Substitutions in a minibinder directed at DinB

The target was the damage-inducible protein DinB from a Flavobacteriales bacterium.

Target sequence: MKELIDLYAAYDLWANTRIIERLQRESEPVLDRHVKSSFPSLRATLDHIRDSDDIWSQRIFGTAPMQHGDGIDGLLKVSVALSDRVRGLAGADLMAEVGYARANGIKYVQPRWQLLLHCFNHASYHRGQVITIMRQLDLAEVPNTDMVAYQRLLQAKK

Starting binder sequence: SELSFAQIEKLIERKIRELEKLRTRVRKELKAVSSSSDADSDDGKARIASLRAILARLRWALFELYELREDVAAAAEEESSSSSQ

The predicted pose of the binder on its target:
Amino acid sequence: MKELIDLYAAYDLWANTRIIERLQRESEPVLDRHVKSSFPSLRATLDHIRDSDDIWSQRIFGTAPMQHGDGIDGLLKVSVALSDRVRGLAGADLMAEVGYARANGIKYVQPRWQLLLHCFNHASYHRGQVITIMRQLDLAEVPNTDMVAYQRLLQAKK
Amino acid sequence: SELSFAQIEKLIERKIRELEKLRTRVRKELKAVSSSSDADSDDGKARIASLRAILARLRWALFELYELREDVAAAAEEESSSSSQ
Repeated sequence: MKELIDLYAAYDLWANTRIIERLQRESEPVLDRHVKSSFPSLRATLDHIRDSDDIWSQRIFGTAPMQHGDGIDGLLKVSVALSDRVRGLAGADLMAEVGYARANGIKYVQPRWQLLLHCFNHASYHRGQVITIMRQLDLAEVPNTDMVAYQRLLQAKK
Repeated sequence: SELSFAQIEKLIERKIRELEKLRTRVRKELKAVSSSSDADSDDGKARIASLRAILARLRWALFELYELREDVAAAAEEESSSSSQ
């Protein structure tokens, strides 16, 4: 359990880092350009990943809302903090149940590992949208964010 | 006279677009004030703090709307499945 969650957290940070480092080179008009997707722009998609991760960190760990600044690099700040918190968990902490409420007021109780899995899967889902939008905008140097590409990097270090 | 879940979802999406536009406008204003010669004045600092507070509130409002959109989409899907049986 812990090894799996730690791998996913490390991958999530790696993938977000590749996307943000590439997109920080783009102008504000490109980041804000309207697209037909789940969110109306690249920036809105990145903002959603960041905000979801921060809100889930508050639900999972009881943290205060993060002050991450106003740029798209705020996603990296939230990702680093989330990755560090996950790395600090013992295996028993992953099995502990957490109560939270959704915006509709309905309350849930779930093991911490399930909520962390959701965070990392949710970010992967929306990173797919980011990659698609980058190609639709004809942006060069679209990063590879495949999980298996990250895993191969880890195997090469062994 | 009746409001379907599909119509509710469309209204939510319209509100999301409006708030994302507002967030973009406020973000641009914050950048302009932050880079101005008045940024370090008492008035400039107060305006920056106010704009950041507005952005924080917009972040929560948008997250709630996105969760609501998911809930309404689920309700619409469940209704269609029940009706087709």

All structures and binding effects described here were inferred by computation, and none was observed experimentally.

Step 1. E67K was checked in silico and looked like a downgrade from its parent, the starting design. Binder E67, on helix 2, had formed salt bridges with target R59 and R102, touched A103 and hydrogen-bonded to its backbone. The variant could not be placed reliably, probably because lysine brought a positive charge to a site flanked by arginines. The parent was kept.

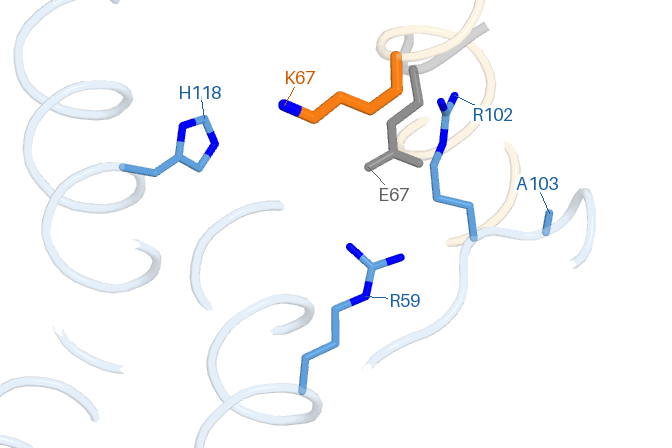
E67K beside target R59, R102, A103 and H118, with the old side chain in gray, the new one in orange and target residues in blue. The close-ups each come from a single predicted structure, whose polar contacts are dashed; the discussion ignores those that don't recur across predictions.

Step 2. As far as predicted binding went, R59L was detrimental and was discarded. The binder's R59, on helix 2, had rested against target D51, and with leucine the binding mode became uncertain. A bulky hydrocarbon may have been a poor neighbor for an aspartate, which it could shield from water without offering a polar partner.

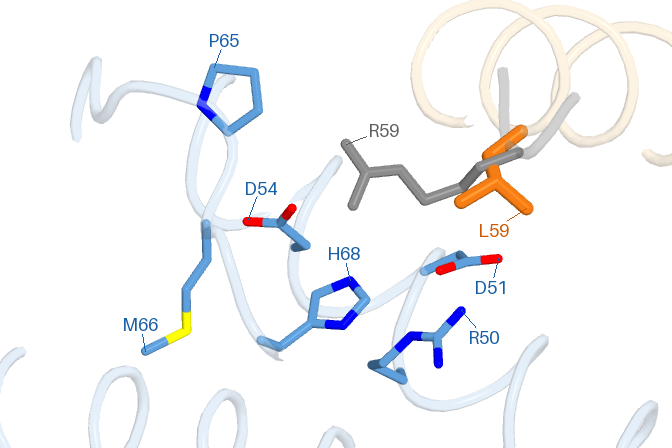
R59L with target R50, D51, D54 and P65.

Step 3. The L30F/D71N variant was set against the parent, and its computed binding was inferior. Binder L30, on helix 1, had touched target D70, while binder D71, on helix 2, had paired with R102 and hydrogen-bonded to N104. No dependable arrangement emerged. Asparagine could not sustain a salt bridge, but the larger ring at position 30 may also have contributed. Neither substitution was kept.

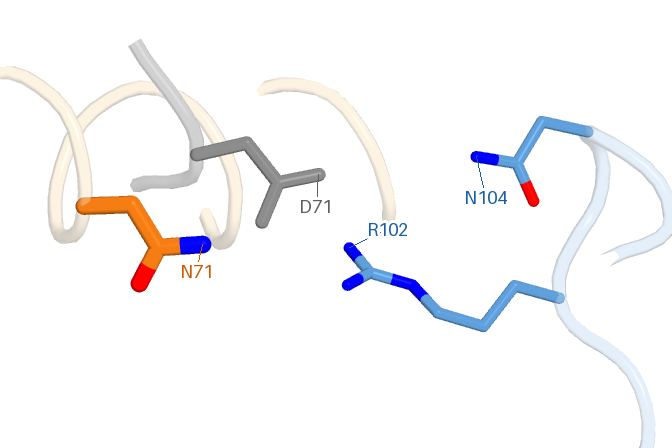
D71N with target R102 and N104.

Step 4. If the binder took on R59A, F63K and E67D, its engagement with the target was expected to be impaired, so the parent stood. The variant had no well-defined position. Beyond shortening the residue beside target D51, it put a charge where binder F63 had lain against S52 and I55, and reduced the reach of the acid that had bridged target R59 and R102. These effects could not be separated.

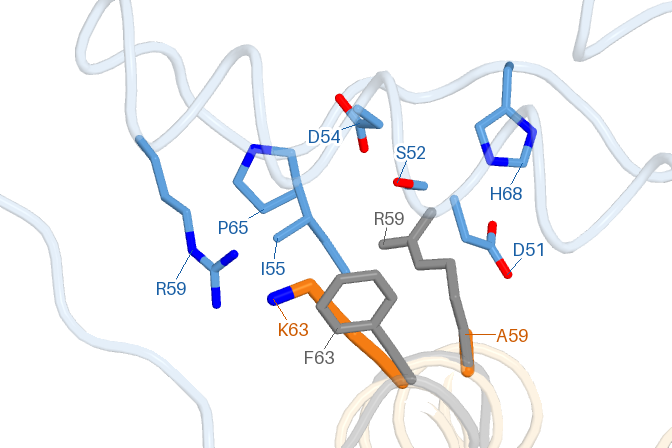
F63K and R59A, laid onto the earlier design's pose, with target D51, S52, I55 and R59.

Step 5. Tested in silico, E2K with R59A looked like an upgrade and became the parent. Binder position 2, in a loop, had no persistent target contact before or after, and A59 only grazed target D51. Binder E67 and D71 lost their hydrogen bonds to A103 and N104, and E70 its salt bridge to R102, so the contacts did not explain the gain. Alanine may have fitted where leucine had not because it was smaller, although its effect was not isolated.

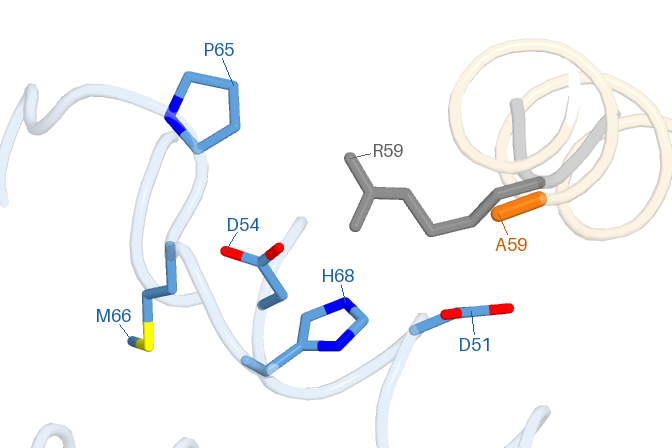
R59A with target D51, D54 and P65.

Step 6. For modelled binding, the combination of A59P, F63Y and D71Q was unfavorable and was dropped. The parent's light touch on target D51, ring contact with S52 and I55, and salt bridge to R102 gave way to an uncertain complex. Proline could have distorted helix 2, tyrosine added a hydroxyl near a nonpolar contact, and glutamine removed a charge; any of these might have been responsible.

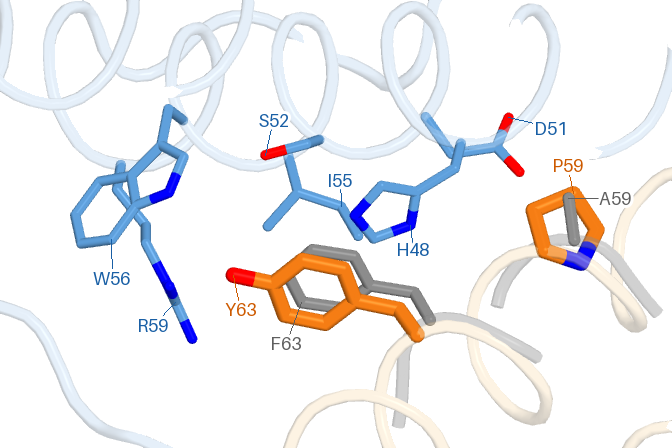
F63Y and A59P with target H48, D51, S52 and I55.

Step 7. When the L30A variant was compared with the parent, its predicted binding was about the same. Binder L30 had leaned on target D70, which alanine scarcely reached. This contact between a hydrocarbon and an acid apparently contributed little. The parent, with leucine, was retained.

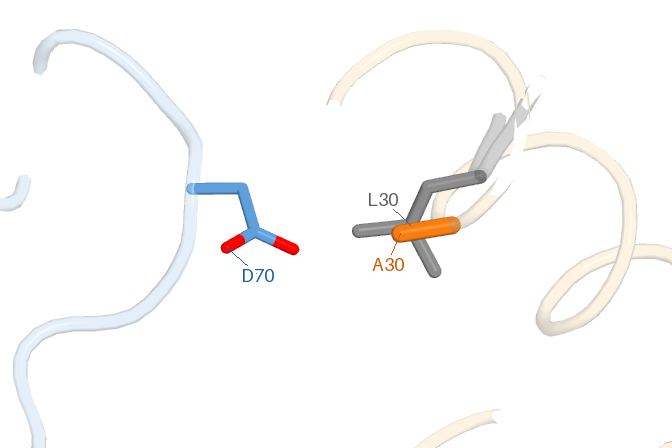
L30A with target D70.

Step 8. With R27M and A59M, the binder's engagement with the target was predicted to be severely impaired, and both were rejected. Binder R27, on helix 1, had formed a salt bridge with target D47 despite lying near R43 and R50. The variant could not be positioned with confidence. Methionine forfeited that pairing at position 27, while at position 59 it added nonpolar bulk beside D51, as leucine had in step 2.

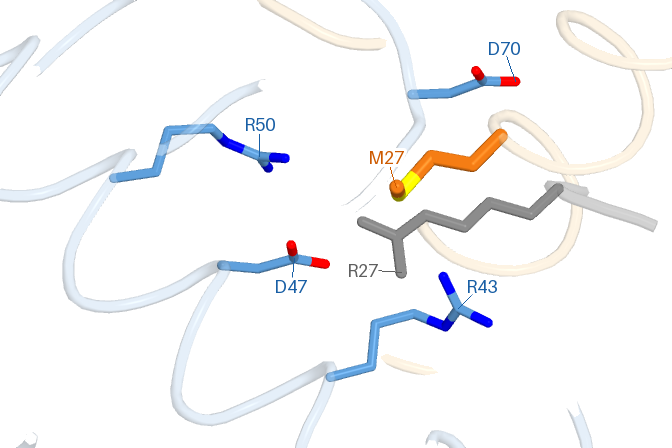
R27M with target R43, D47, R50 and D70.

Step 9. L30Q with F63E was examined computationally and appeared to be a downgrade, leaving the parent in place. No trustworthy complex was obtained to show what became of the contacts with target D70, S52 and I55. Since position 30 had tolerated alanine, the likelier cause was the exchange of a ring for an acid beside I55 and near D51, although glutamine was not tested alone.

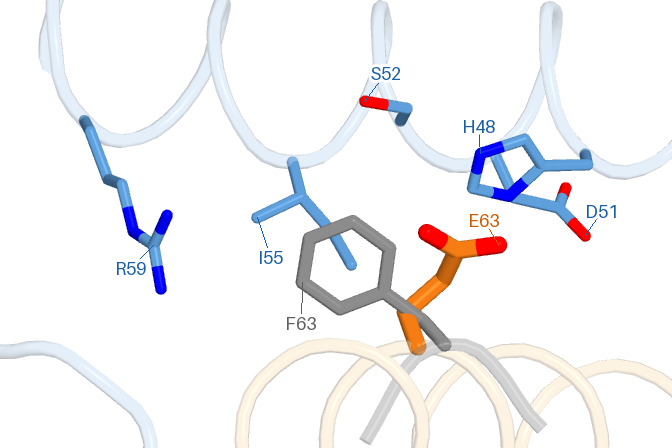
F63E with target H48, D51, S52 and I55.

Step 10. In terms of computed binding, R27D with D71Q was strongly detrimental and was not carried forward. The variant's placement was unresolved. Each substitution removed one partner of a salt bridge, to target D47 and R102 respectively. Aspartate at position 27 might have suited the nearby R43 and R50, but any such benefit seemed to be outweighed by repulsion from D47, the change at position 71, or both.

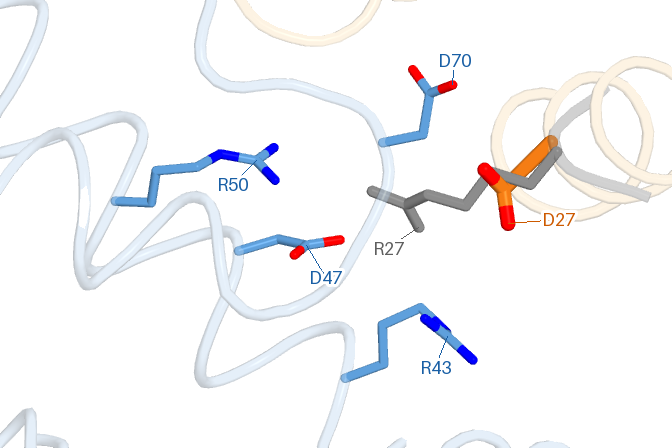
R27D with target R43, D47, R50 and D70.

Step 11. The E64P/Y66F/R69K variant was weighed against the parent, and its modelled binding was poorer. On helix 2, P64 still touched target A103 and F66 still met F39 and H48, but K69 lost the arginine's hydrogen bond to the S38 backbone. Binder W60 gained contact with Q58 and P65, and K31 with E28. The lost bond or proline strain in the helix may have outweighed these additions. The parent was kept.

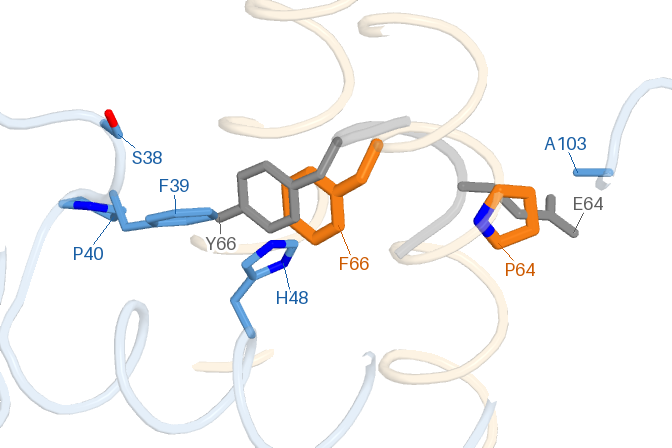
Y66F and E64P with target F39, H48 and A103.

Step 12. If L55P and R69Y were introduced, engagement with the target was expected to weaken, and neither was adopted. Binder L55 had only brushed target D70, while R69 had hydrogen-bonded to the S38 backbone. The variant found no convincing position. Proline, lacking a backbone amide hydrogen, may have disrupted helix 2, and tyrosine may have been unable to replace the arginine's bond.

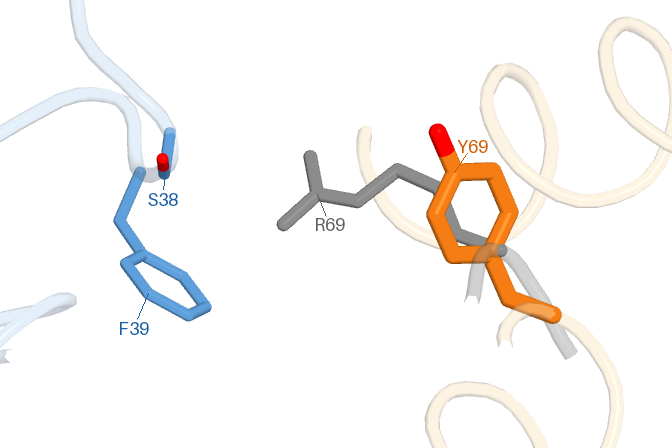
R69Y with target S38 and F39.

Step 13. Checked in silico, K31Y with F63L looked like a large downgrade and was set aside. Binder K31, on helix 1, had paired with target E28, and F63 had covered S52 and I55. No reliable binding mode remained. Leucine preserved hydrophobicity but not the flat ring, suggesting that shape mattered at position 63, though the loss of the lysine's charge was an alternative explanation.

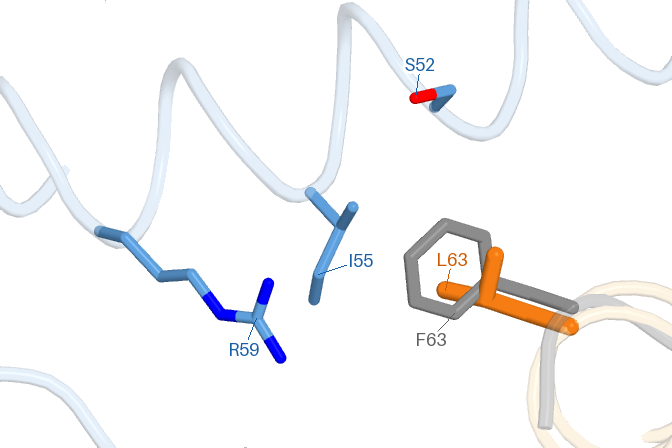
F63L with target S52, I55 and R59.

Step 14. As far as predicted binding was concerned, S34K with E64L was strongly beneficial, and the variant became the parent. Binder S34, on helix 1, had made no lasting contact, whereas lysine formed a salt bridge with target D70. L64 kept the contact with A103, whose methyl group plausibly suited leucine better than glutamate. Binder E67 settled against R102 and A103 and regained its backbone hydrogen bond, while R69 lost its bond to S38. Neither substitution could be credited alone.

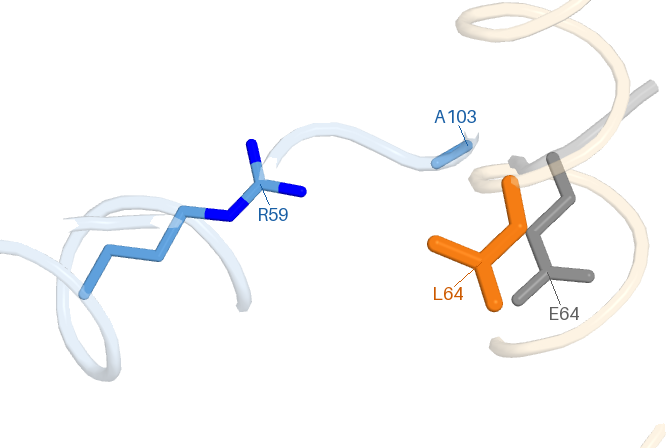
E64L with target R59 and A103.

Step 15. The K31R variant was set against the new parent, and its computed binding was inferior. Binder K31 now made only marginal contact with target E28. Arginine lay against E28 and formed salt bridges with it and D32, but also came close to R43. That repulsion, or the cost of immobilizing a long side chain, may have exceeded the benefit. Lysine was retained.

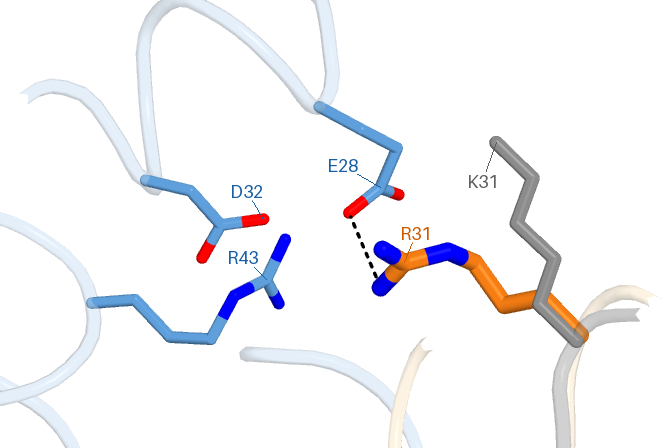
K31R with target E28, D32 and R43.

Step 16. If the binder took on K21D, its engagement with the target was expected to be enhanced, and this substitution was carried forward. Neither residue at this helix 1 position contacted the target consistently, although binder R69 recovered its hydrogen bond to the S38 backbone. The effect was presumably indirect, perhaps through the charge balance of an arginine- and lysine-rich helix.

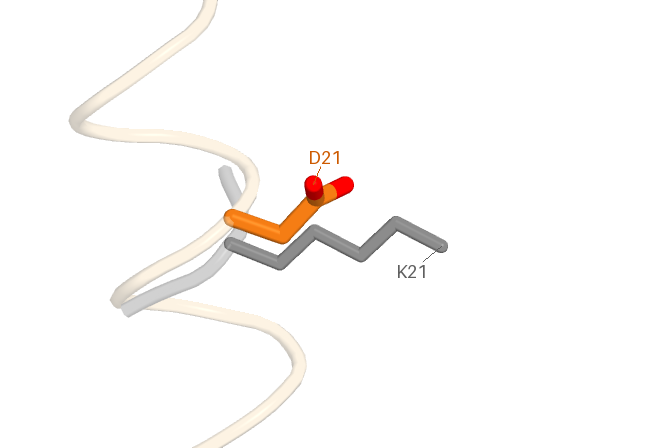
K21D, with no target residue close enough to be drawn.

Step 17. E9Q with R52E was assessed in silico and looked like a downgrade, so the parent stood. Binder position 9 remained out of steady contact. On helix 2, R52 had formed a salt bridge with target D70, whereas glutamate only skimmed G69 and D70. Binder R27 picked up a bridge to D70, but R23 lost its pairing with D47 and E20 its contact with P40. Placing an acid opposite D70 probably unsettled the interface.

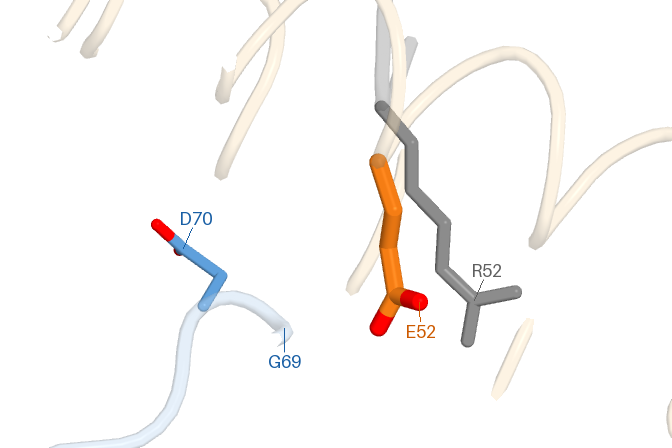
R52E with target G69 and D70.

Step 18. For modelled binding, the combination of E18K, E20Q and T24V was beneficial and was adopted. Of these helix 1 positions, only 20 touched the target steadily, meeting P40 both before and after. Binder D71 gained close contact with R102, while F63 lost contact with H48 and D51, and R69 its bond to S38. A neutral amide may have suited the surface near P40 and D47, but the contacts did not clearly account for the gain.

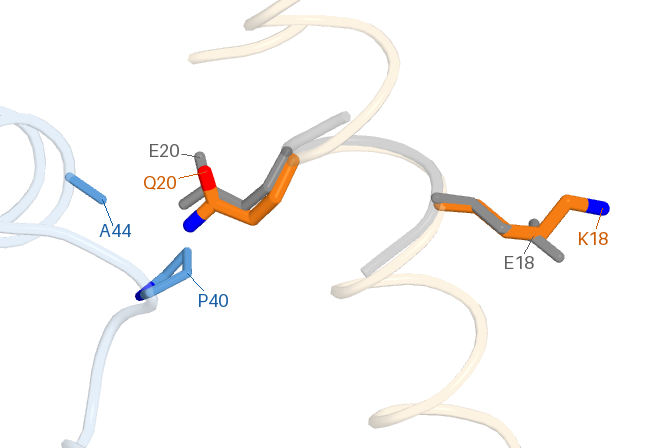
E20Q and E18K with target P40 and A44.

The best design carried E2K, E18K, E20Q, K21D, T24V, S34K, R59A and E64L. Its predicted binding was far better than that of the starting design, and its interface was modelled with confidence.

Final binder sequence: SKLSFAQIEKLIERKIRKLQDLRVRVRKELKAVKSSSDADSDDGKARIASLRAILARLAWALFLLYELREDVAAAAEEESSSSSQ

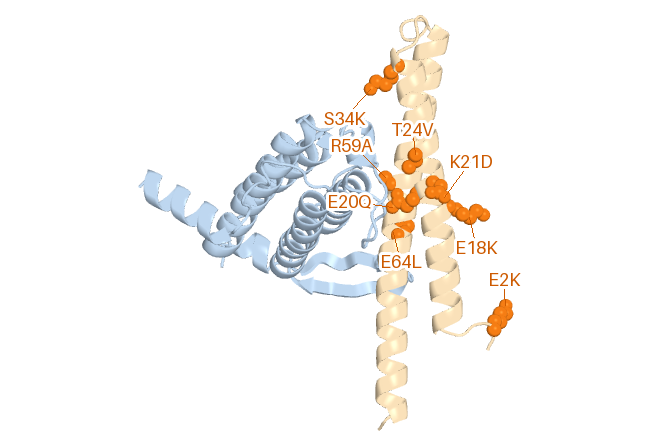
The final complex, with the target in pale blue, the binder in pale orange and side chains that differ from the start as orange spheres.

Overall, the predictions favored a binder that matched the target's separate charged patches. Acids at binder positions 67 and 71 met target R102, with E67 also reaching target R59 and the A103 backbone, and D71 bonding to N104. Arginines at positions 23 and 27 paired with target D47, and K34 and R52 with D70. Nonpolar contact came from aromatic rings at position 63, against S52 and I55, and position 66, against F39 and H48, together with leucines at 64 and 68 beside A103. A small residue at 59 and glutamine at 20, next to P40, accompanied predicted gains, while position 30 tolerated alanine.

The predictions disfavored lysine at binder position 67, leucine at 59 and arginine at 31, each tested alone. On the weaker evidence of combined substitutions, they also argued against removing or reversing the charges at 27, 52 and 71, replacing F63, and placing proline in helix 2.